# Substitutions in a minibinder against a Stenotrophomonas PAP2 family phosphatase

The target is a phosphatase PAP2 family protein from Stenotrophomonas.

Target sequence: MDPFLWGALSLLGDSRLLLPAAATLMLLGYLDGTSPYRRWSWGLGAVGAAVLTSKLAFLGLGIGLTTPQFTGFSGHAAFSAAVWPVLLASATPRRPRVGAVSGLILAALVAASRPPLHTHSWTEVITGWLLGALAAAWALRGAVPADFHRPYWATAALAVGGTCLVILWNVRPHTLLLLVTGHPPH

Starting binder sequence: SMLEMMLGQNIQYLTDKIAELTDEIADLEENAGSAENQARLADAKFKRDIAHLLKQLTEIQLAMAQA

Predicted structure:
Amino acid sequence: MDPFLWGALSLLGDSRLLLPAAATLMLLGYLDGTSPYRRWSWGLGAVGAAVLTSKLAFLGLGIGLTTPQFTGFSGHAAFSAAVWPVLLASATPRRPRVGAVSGLILAALVAASRPPLHTHSWTEVITGWLLGALAAAWALRGAVPADFHRPYWATAALAVGGTCLVILWNVRPHTLLLLVTGHPPH
Amino acid sequence: SMLEMMLGQNIQYLTDKIAELTDEIADLEENAGSAENQARLADAKFKRDIAHLLKQLTEIQLAMAQA
């Protein structure tokens, strides 16, 4: 399989892209008082906490599974499944369910890119994707097309996320955790 | 281009939001007699700061797209 293709898919799940994009969309929703983005902020926070806790439990305490292999939720899979459905629903205001489903499919492709790149087991990516998908589903529960009448918010969010990915290209993921949490990794 | 148009739309949204919050802040400052209105004032000022930050970021993004 072409490693360039898997690498390109994997970049769409990079937290340096997804977390600033999500934060931008959440801040715009906060300014506007839009309810789907409020639930989303709690859901994404819970996903982030779960991913972090699972990795700290493995790295700090050696808690994990060898059969099936599980050393923590895949962040790429979890954040992709949590962010892309909401982002694409926001970008498709006439058909937000189509956007959300497209986002789940995209996140599944990102998740599937991780085992071929030898970065995560299939158990880690499947459980991560499910975790993120639950957060996205909860965020979008009861949402209507009227909640998504500003598709230019999705564009601004992706522009911020893309810029952050470029600026932070050489920054490791645990360093990003320090910037977000104010705590050193481990 | 579509990117430039959508970034411009976000700048306009944020410009309008800043104006709205500035009017709200002025009204709350005239009627800031209660703890609840002091909390609303602090919230409105915080929102206006966020709107300024997001506007500056979007303006930078637009300038980059035009280069």
């Amino acid at each position: 399989m072409d490693p360039f293709l898997w690498g390109a898919l994997s970049l769409l799940g990079d937290s340096r892209l997804l977390l600033p994009a999500a934060a931008t969309l959440m801040l715009l929703g906060y300014l506007d008082g839009t309810s789907p983005y409020r639930r989303w902020s709690w859901g994404l926070g819970a996903v982030g906490a779960a991913v972090l806790t699972s990795k700290l439990a493995f790295l700090g305490l050696g808690i994990g599974l060898t059969t099936p292999q599980f050393t923590g939720f895949s962040g790429h899979a979890a954040f992709s499944a949590a962010v892309w459905p909401v982002l694409l629903a926001s970008a498709t205001p006439r058909r937000p369910r189509v956007g959300a489903v497209s986002g789940l499919i995209l996140a599944a492709l990102v998740a599937a890119s991780r085992p071929p790149l030898h970065t995560h087991s299939w158990t880690e990516v499947i459980t991560g994707w499910l975790l993120g998908a639950l957060a996205a589903a909860w965020a979008l529960r009861g949402a209507v097309p009227a909640d998504f009448h500003r598709p230019y918010w999705a564009t601004a969010a992706l522009a911020v996320g893309g810029t952050c990915l470029v600026i932070l290209w050489n920054v490791r993921p645990h360093t990003l955790l320090l910037l977000v949490t104010g705590h050193p990794p481990h | 281009s579509m990117l430039e148009m959508m970034l411009g739309q976000n700048i306009q949204y944020l410009t309008d939001k800043i104006a709205e919050l500035t009017d709200e802040i002025a009204d709350l400052e005239e009627n800031a007699g209660s703890a609840e209105n002091q909390a609303r004032l602090a919230d409105a000022k915080f929102k206006r700061d966020i709107a300024h930050l997001l506007k500056q970021l979007t303006e930078i993004q637009l300038a980059m797209a035009q280069a």

All structures and effects on binding here are computed predictions, not measurements.

## Leu3Lys, Leu14Asn, Leu54Ala

True or false: with the starting binder as the reference, changing its leucine 3 to lysine, leucine 14 to asparagine and leucine 54 to alanine affects binding very little?

False; predicted binding deteriorates sharply. In the reference, binder Leu54 rests against target Leu27 and Leu28, while the other two leucines only graze the target. The variant cannot be placed reliably, plausibly because it gives up so much nonpolar surface.

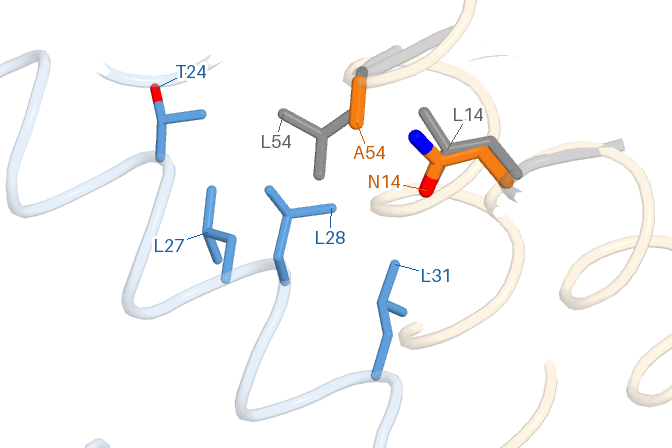
Leucine 54 to alanine and leucine 14 to asparagine are overlaid on the reference pose, with old side chains gray, new ones orange, and target Thr24, Leu27, Leu28 and Leu31 blue. The close-ups each come from a single predicted structure, whose polar contacts are dashed; the text follows the consensus of the predictions, so the two can differ.

## Leu3Gln, Tyr13Lys, Asp43Tyr, Lys47Leu

Would changing leucine 3 to glutamine, tyrosine 13 to lysine, aspartate 43 to tyrosine and lysine 47 to leucine make the design bind any differently?

Yes, it is predicted to bind more weakly. Binder Tyr13 normally sits among target Leu28, Arg150, Tyr152 and Trp153 and hydrogen bonds to Asp32. The variant adopts another pose, in which Lys13 merely brushes target Ile63 and Leu47 meets target Ala57, Gly60 and Leu61. Losing the ring at position 13 may remove an anchor.

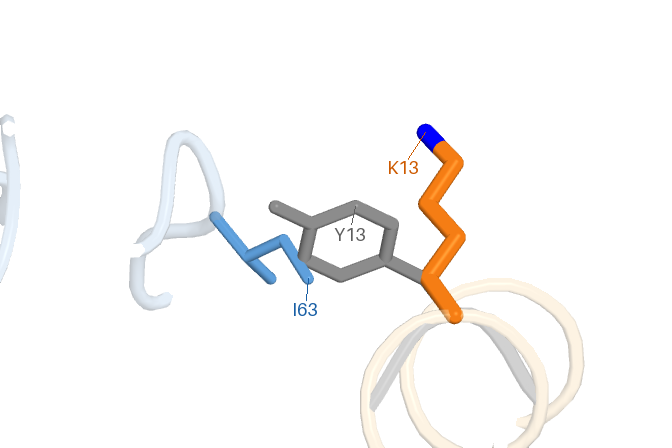
Tyrosine 13 to lysine appears near target Ile63, with the old binder overlaid on the new pose.

## Asn10Phe, Phe46Met, His52Gly, Gln61Ala

Does changing asparagine 10 to phenylalanine, phenylalanine 46 to methionine, histidine 52 to glycine and glutamine 61 to alanine weaken binding?

Yes, in the prediction it does. Binder Phe10 reaches target Leu28, but binder Tyr13 loses its packing against Leu28 and Arg150, and position 61 loses a hydrogen bond to target Thr163. The new ring may crowd Tyr13, and glycine may loosen the binder's second helix.

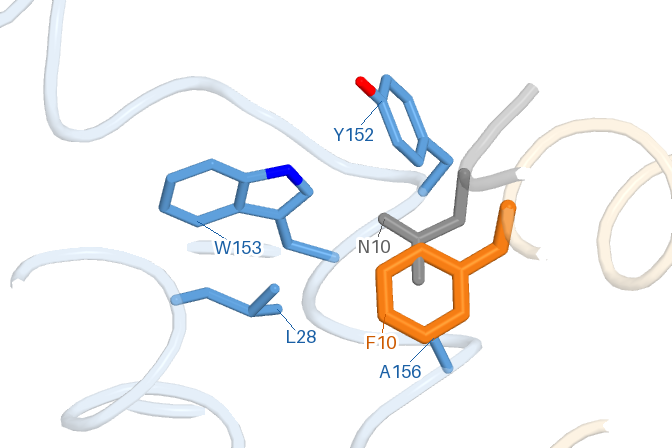
Asparagine 10 to phenylalanine is shown with target Leu28, Tyr152, Trp153 and Ala156.

## Gly8Glu, Asn10Arg, Asp49Glu, Gln61Ala

Would you keep or drop a variant that changes glycine 8 to glutamate, asparagine 10 to arginine, aspartate 49 to glutamate and glutamine 61 to alanine?

Drop it; predicted binding suffers badly, and no dependable pose emerges. Binder positions 8 and 49 have no lasting target contact in the reference, whereas Asn10 lies against target Tyr152 and Ala156. A long, charged arginine may fit poorly on that largely nonpolar patch.

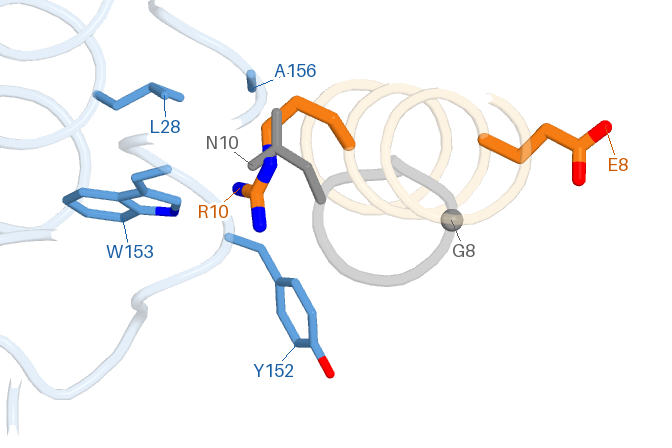
Asparagine 10 to arginine and glycine 8 to glutamate appear with target Leu28, Tyr152, Trp153 and Ala156.

## Met6His, Leu14Ile, Ile50Trp, Leu54Met

In what direction, if any, would binding move on changing methionine 6 to histidine, leucine 14 to isoleucine, isoleucine 50 to tryptophan and leucine 54 to methionine?

Steeply downward, as modelled. In the reference, binder Ile50 nestles among target Leu27, Tyr30 and Leu31, with binder Leu54 one helical turn away. Tryptophan may be too large for that space, though the variant's placement is too uncertain to show it.

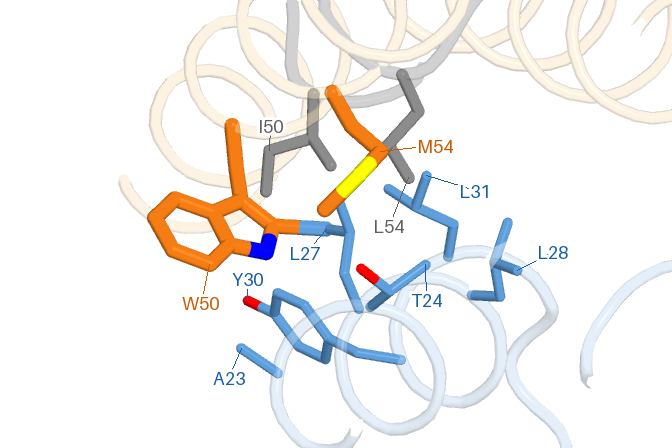
Leucine 54 to methionine and isoleucine 50 to tryptophan are shown with target Leu27, Leu28, Tyr30 and Leu31.

## Gln9Ser, Leu14Val, Leu54Met, Gln61Thr

How would changing glutamine 9 to serine, leucine 14 to valine, leucine 54 to methionine and glutamine 61 to threonine alter engagement with the target?

It greatly weakens predicted engagement, leaving no convincing pose. In the reference, binder Gln9 leans on target Tyr152, and binder Gln61 hydrogen bonds to target Thr163. Shorter side chains may miss these partners, and flexible methionine may fit less snugly than Leu54.

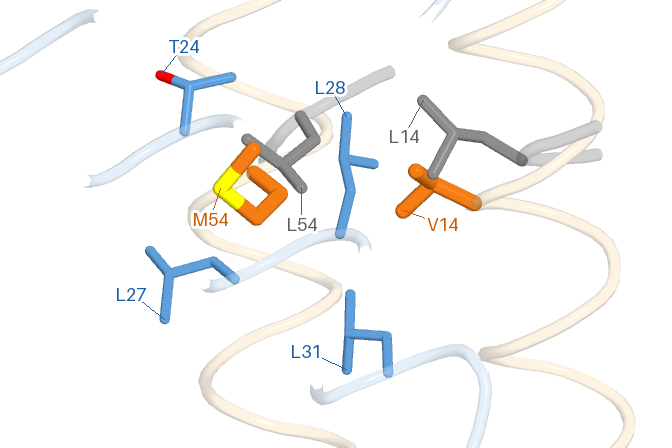
Leucine 54 to methionine and leucine 14 to valine appear with target Thr24, Leu27, Leu28 and Leu31.

## Gln9Met, Asn10Met, Lys17Asn, Ala51Phe

True or false: changing glutamine 9 to methionine, asparagine 10 to methionine, lysine 17 to asparagine and alanine 51 to phenylalanine makes little difference to binding?

False; computed binding is far poorer, and the pose is unresolved. Binder Ala51 lies directly against target Leu31 in the reference, which may leave no room for a ring. The three substitutions in the first helix could also contribute.

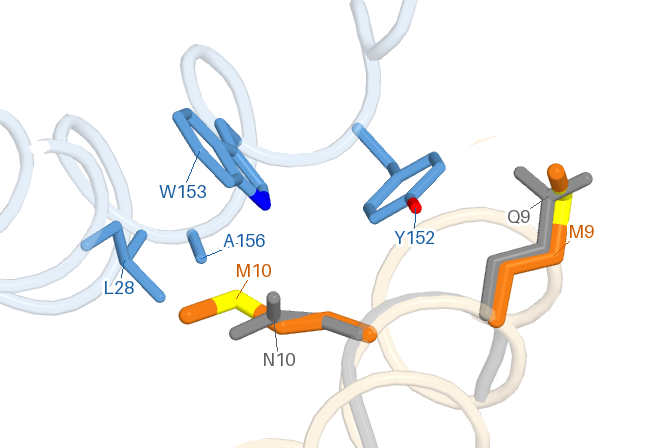
Asparagine 10 to methionine and glutamine 9 to methionine are overlaid on the reference pose near target Leu28, Tyr152, Trp153 and Ala156.

## Tyr13Gln, Lys17Glu, Leu54Trp

Would the design bind any differently after changing tyrosine 13 to glutamine, lysine 17 to glutamate and leucine 54 to tryptophan?

Yes, far more weakly in the prediction. Without a trustworthy pose, all three are suspects. The binder loses its well-connected Tyr13 ring, places a negative charge near target Asp32, and adds bulk where Leu54 meets target Leu27 and Leu28.

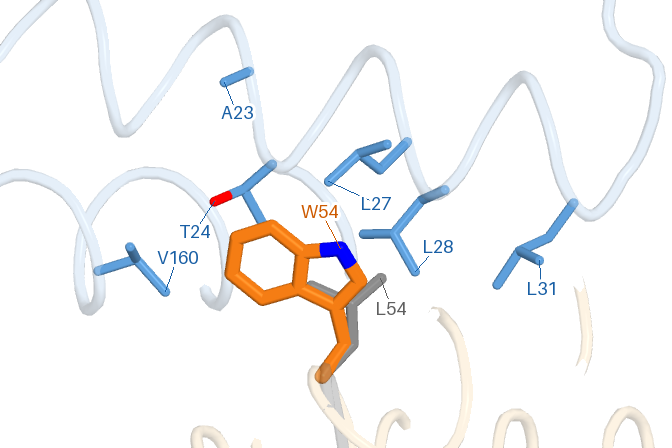
Leucine 54 to tryptophan is overlaid on the reference pose near target Thr24, Leu27, Leu28 and Val160.

## Asp43Lys, Lys47Met, Ala51Met

Does changing aspartate 43 to lysine, lysine 47 to methionine and alanine 51 to methionine weaken binding?

Yes, predicted binding falls a long way, and the variant has no clear placement. In the reference, binder Asp43 hydrogen bonds to target Tyr30, while binder Lys47 and Ala51 cover target Leu31. Lysine cannot accept a hydrogen bond as aspartate does, and methionine may overfill position 51.

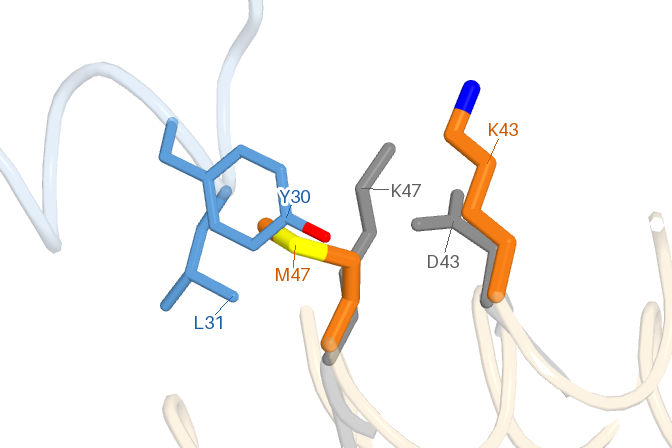
Lysine 47 to methionine and aspartate 43 to lysine are overlaid on the reference pose beside target Tyr30 and Leu31.

## Ala35Pro, Phe46Met, Ile50Val, Leu53Phe

Would you keep or drop a variant that changes alanine 35 to proline, phenylalanine 46 to methionine, isoleucine 50 to valine and leucine 53 to phenylalanine?

Keep it; predicted binding improves, and all four substitutions enter the new reference. Binder Met46 retains the contact with target Tyr30, and the smaller Val50 still meets target Leu27, Tyr30 and Leu31. Binder Pro35 and Phe53 make no consistent target contact. Elsewhere, binder Lys17 gains a salt bridge to target Asp32. Trimmer side chains may let the helices settle better, but no single substitution can take the credit.

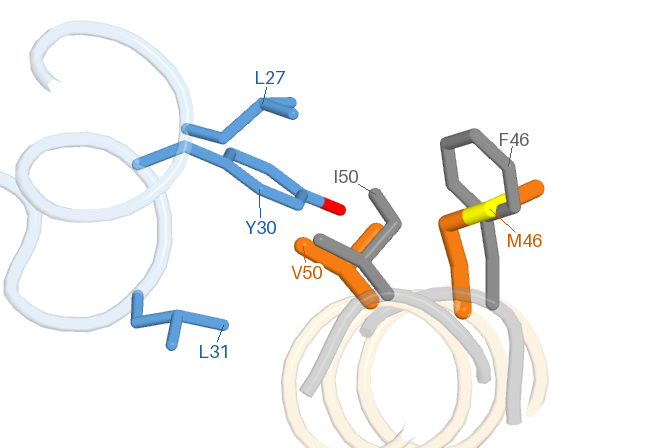
Isoleucine 50 to valine and phenylalanine 46 to methionine appear with target Leu27, Tyr30 and Leu31.

## Gln9Met, Asn10Ser, Lys17Glu, Met46Glu

Which way, if any, would binding move on changing glutamine 9 to methionine, asparagine 10 to serine, lysine 17 to glutamate and methionine 46 to glutamate?

Sharply downward in the prediction, with no reliable pose. Glutamate at binder position 17 probably turns the attraction to target Asp32 into repulsion. The substitutions at 9 and 10 may also disturb packing against target Tyr152.

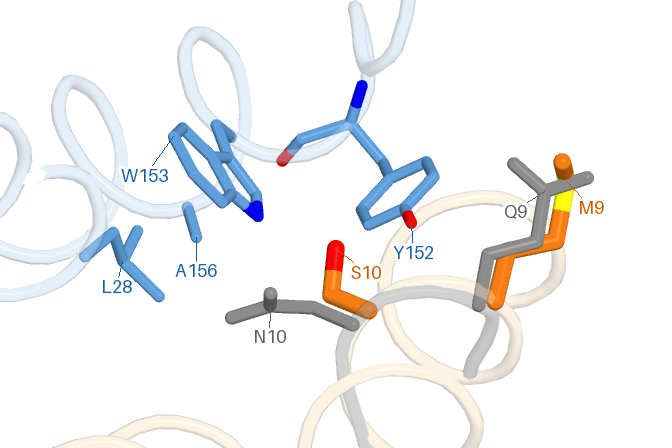
Asparagine 10 to serine and glutamine 9 to methionine are overlaid on the reference pose near target Leu28, Tyr152, Trp153 and Ala156.

## Tyr13Arg, Val50Phe, Leu54Ile

How would changing tyrosine 13 to arginine, valine 50 to phenylalanine and leucine 54 to isoleucine affect engagement?

Modelled engagement becomes much weaker, and the binder's position is uncertain. Arginine is unlikely to reproduce the fit of binder Tyr13 and brings positive charge near target Arg150. Phenylalanine may also crowd the space that binder Val50 occupies among target Leu27, Tyr30 and Leu31.

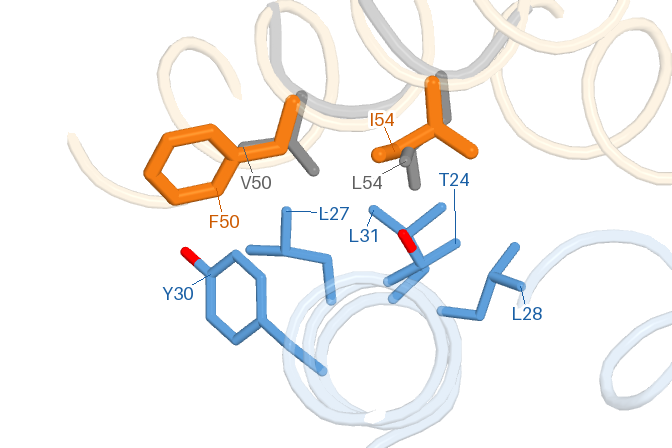
Valine 50 to phenylalanine and leucine 54 to isoleucine are overlaid on the reference pose beside target Leu27, Leu28, Tyr30 and Leu31.

## Asp49Glu, Glu59Lys, Gln61Ala

True or false: changing aspartate 49 to glutamate, glutamate 59 to lysine and glutamine 61 to alanine leaves binding much as it is?

False; predicted binding improves, and this variant becomes the reference. Binder position 61 gives up its hydrogen bond to target Thr163 but keeps Ala159 and adds Val160. Binder Met6, Leu7 and Leu54 gain contacts with target Pro151, Ala159 and Thr24, respectively, while Glu49 and Lys59 have no regular target partner.

A small side chain at 61 may allow a closer approach. However, the same alanine appears in two earlier losing variants, so it does not guarantee a gain.

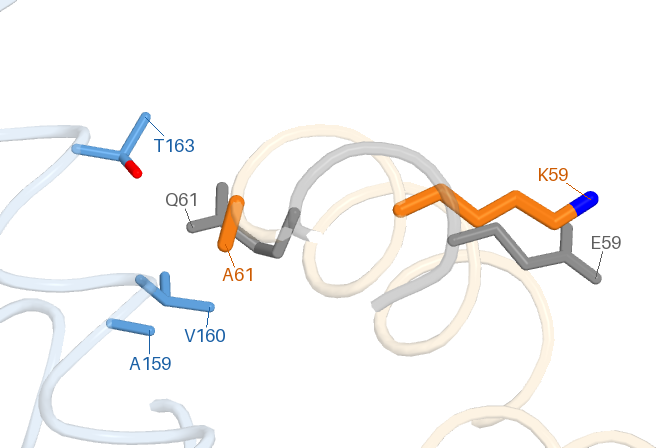
Glutamine 61 to alanine and glutamate 59 to lysine are shown with target Ala159, Val160 and Thr163.

## Gln9Asn, Lys17Glu, Leu54Trp

Would changing glutamine 9 to asparagine, lysine 17 to glutamate and leucine 54 to tryptophan make the design bind differently from the reference?

Yes, it is expected to bind much more weakly, and no credible pose is found. The binder loses the lysine that pairs with target Asp32, and tryptophan may not fit where Leu54 meets target Thr24, Leu27 and Leu28.

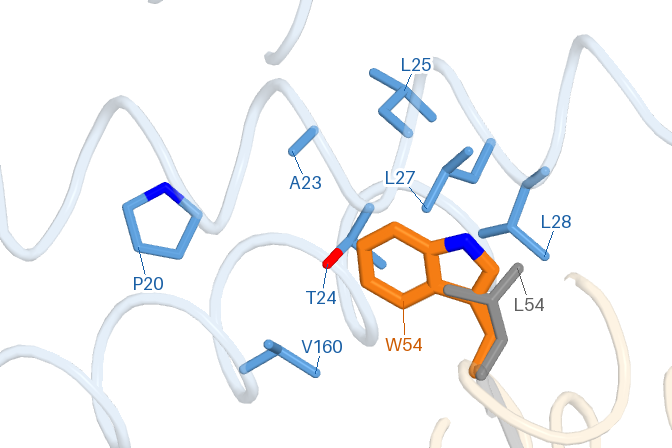
Leucine 54 to tryptophan is overlaid on the reference pose among target Thr24, Leu27, Leu28 and Val160.

## Leu7Asn, Asp43Asn, Met46Gln, Leu54Phe

Does changing leucine 7 to asparagine, aspartate 43 to asparagine, methionine 46 to glutamine and leucine 54 to phenylalanine weaken binding?

Yes, severely, according to the prediction. The pose shifts: binder positions 43 and 46 leave target Tyr30 for Trp169, and Phe54 lands on target Leu17 and Gly162. Polar Asn7 only skims the surface, whereas Leu7 covers target Ala156 and Ala159. The two replaced leucines may help hold the binder in register.

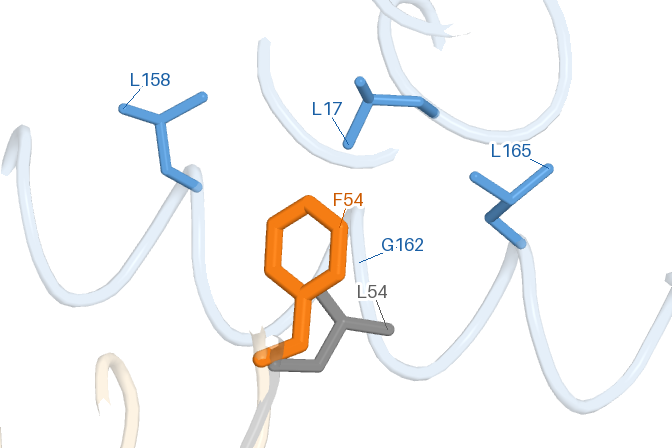
Leucine 54 to phenylalanine appears near target Leu17, Leu158, Gly162 and Leu165, with the old binder overlaid on the new pose.

## Leu7Ile, Ala61Thr, Met64Phe

Would you keep or drop a variant that changes leucine 7 to isoleucine, alanine 61 to threonine and methionine 64 to phenylalanine?

Drop it; computed binding suffers. Binder position 7 loses target Ala156, position 64 trades target Val166 for Ile167, and Thr61 keeps alanine's partners. Binder Met6 also loses target Pro151, but packing against target Leu28 increases, so the contacts only partly explain the decline.

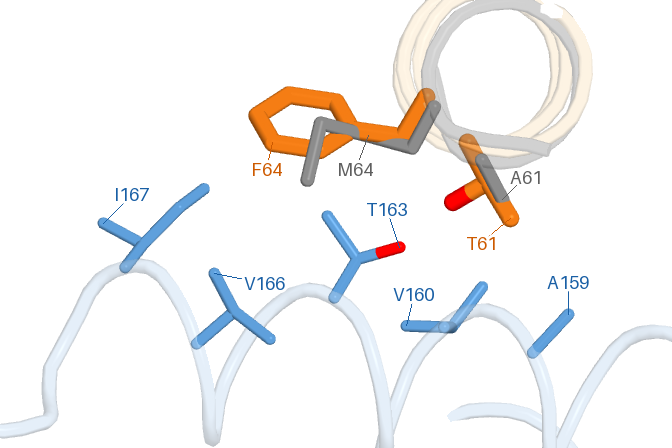
Alanine 61 to threonine and methionine 64 to phenylalanine appear with target Ala159, Val160, Thr163, Val166 and Ile167.

## Met6His, Asn10Met, Met46Ser, Phe53Leu

In what direction, if any, would binding move on changing methionine 6 to histidine, asparagine 10 to methionine, methionine 46 to serine and phenylalanine 53 to leucine?

In neither; predicted binding stays about level, and the reference stands. Binder His6 and Ser46 hydrogen bond to target Thr155 and Tyr30, respectively, and Met10 adds target Leu28 and Trp153. Lost contacts with target Arg150, Pro151 and Val160 may offset these gains.

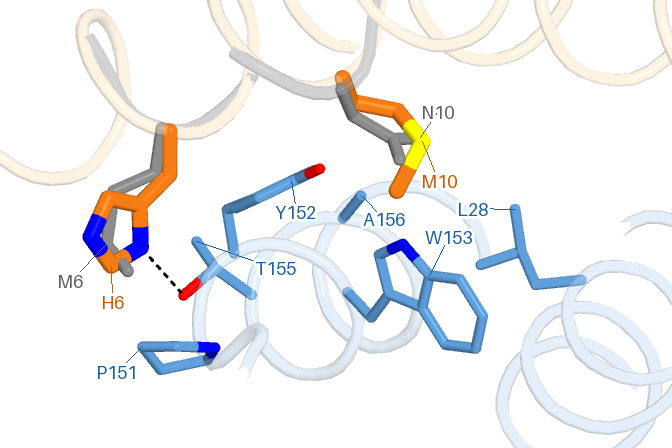
Asparagine 10 to methionine and methionine 6 to histidine are shown with target Leu28, Tyr152, Trp153 and Thr155.

## Gln9Phe, Asn10Met, His52Lys

How would changing glutamine 9 to phenylalanine, asparagine 10 to methionine and histidine 52 to lysine alter engagement?

It weakens predicted engagement greatly. Binder position 9 loses target Tyr152, and binder Tyr13 loses target Leu28. Met10 has the same partners as in the preceding, neutral variant, which points tentatively to Phe9 or to an indirect effect of Lys52, a residue with no stable target contact.

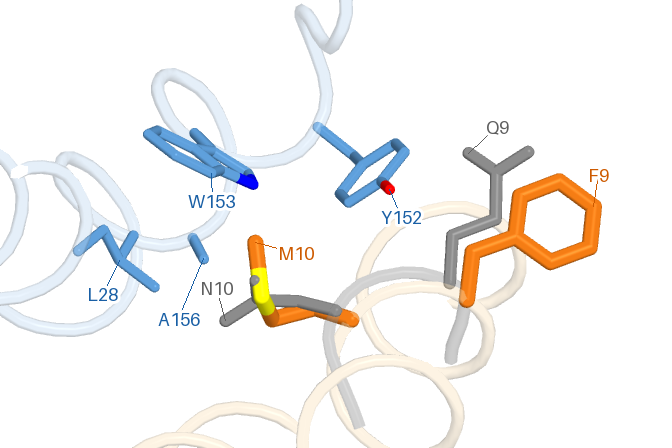
Asparagine 10 to methionine and glutamine 9 to phenylalanine appear with target Leu28, Tyr152, Trp153 and Ala156.

## Which design comes out best?

The best design carries alanine 35 to proline, phenylalanine 46 to methionine, aspartate 49 to glutamate, isoleucine 50 to valine, leucine 53 to phenylalanine, glutamate 59 to lysine and glutamine 61 to alanine. Its interface is modelled with confidence, and its predicted binding is far better than that of the starting binder.

Final binder sequence: SMLEMMLGQNIQYLTDKIAELTDEIADLEENAGSPENQARLADAKMKREVAHFLKQLTKIALAMAQA

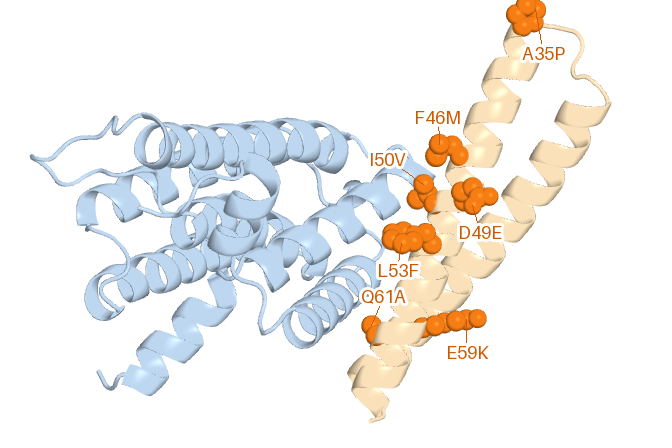
The final complex shows the target in pale blue and the binder in pale orange, with side chains that differ from the start as orange spheres.

## What does this target want from a binder?

The predictions favor two helices lying closely against a mostly nonpolar surface, although preferences at single positions are inferred from grouped substitutions. On the binder's first helix, they favor aromatic Tyr13 against target Arg150, Tyr152 and Trp153, with its hydroxyl and the positive Lys17 both engaging target Asp32. Nonpolar Met6 and Leu7 and the neutral amides Gln9 and Asn10 cover the target helix from Pro151 to Ala159.

On the second helix, they favor small or medium aliphatic side chains: Val50, Ala51 and Leu54 against the target's Leu27, Leu28 and Leu31 patch, and Leu57 and Ala61 against target Val160. Binder Asp43 and Lys47 hold target Tyr30 at one end, and binder Met64 meets target Thr163 and Val166 at the other.

The predictions disfavor variants that replace binder Tyr13 or Leu54, put a negative charge at 17, or add bulk at 50 or 51. Both improvements include smaller side chains at the interface, suggesting that close fit matters more here than added size.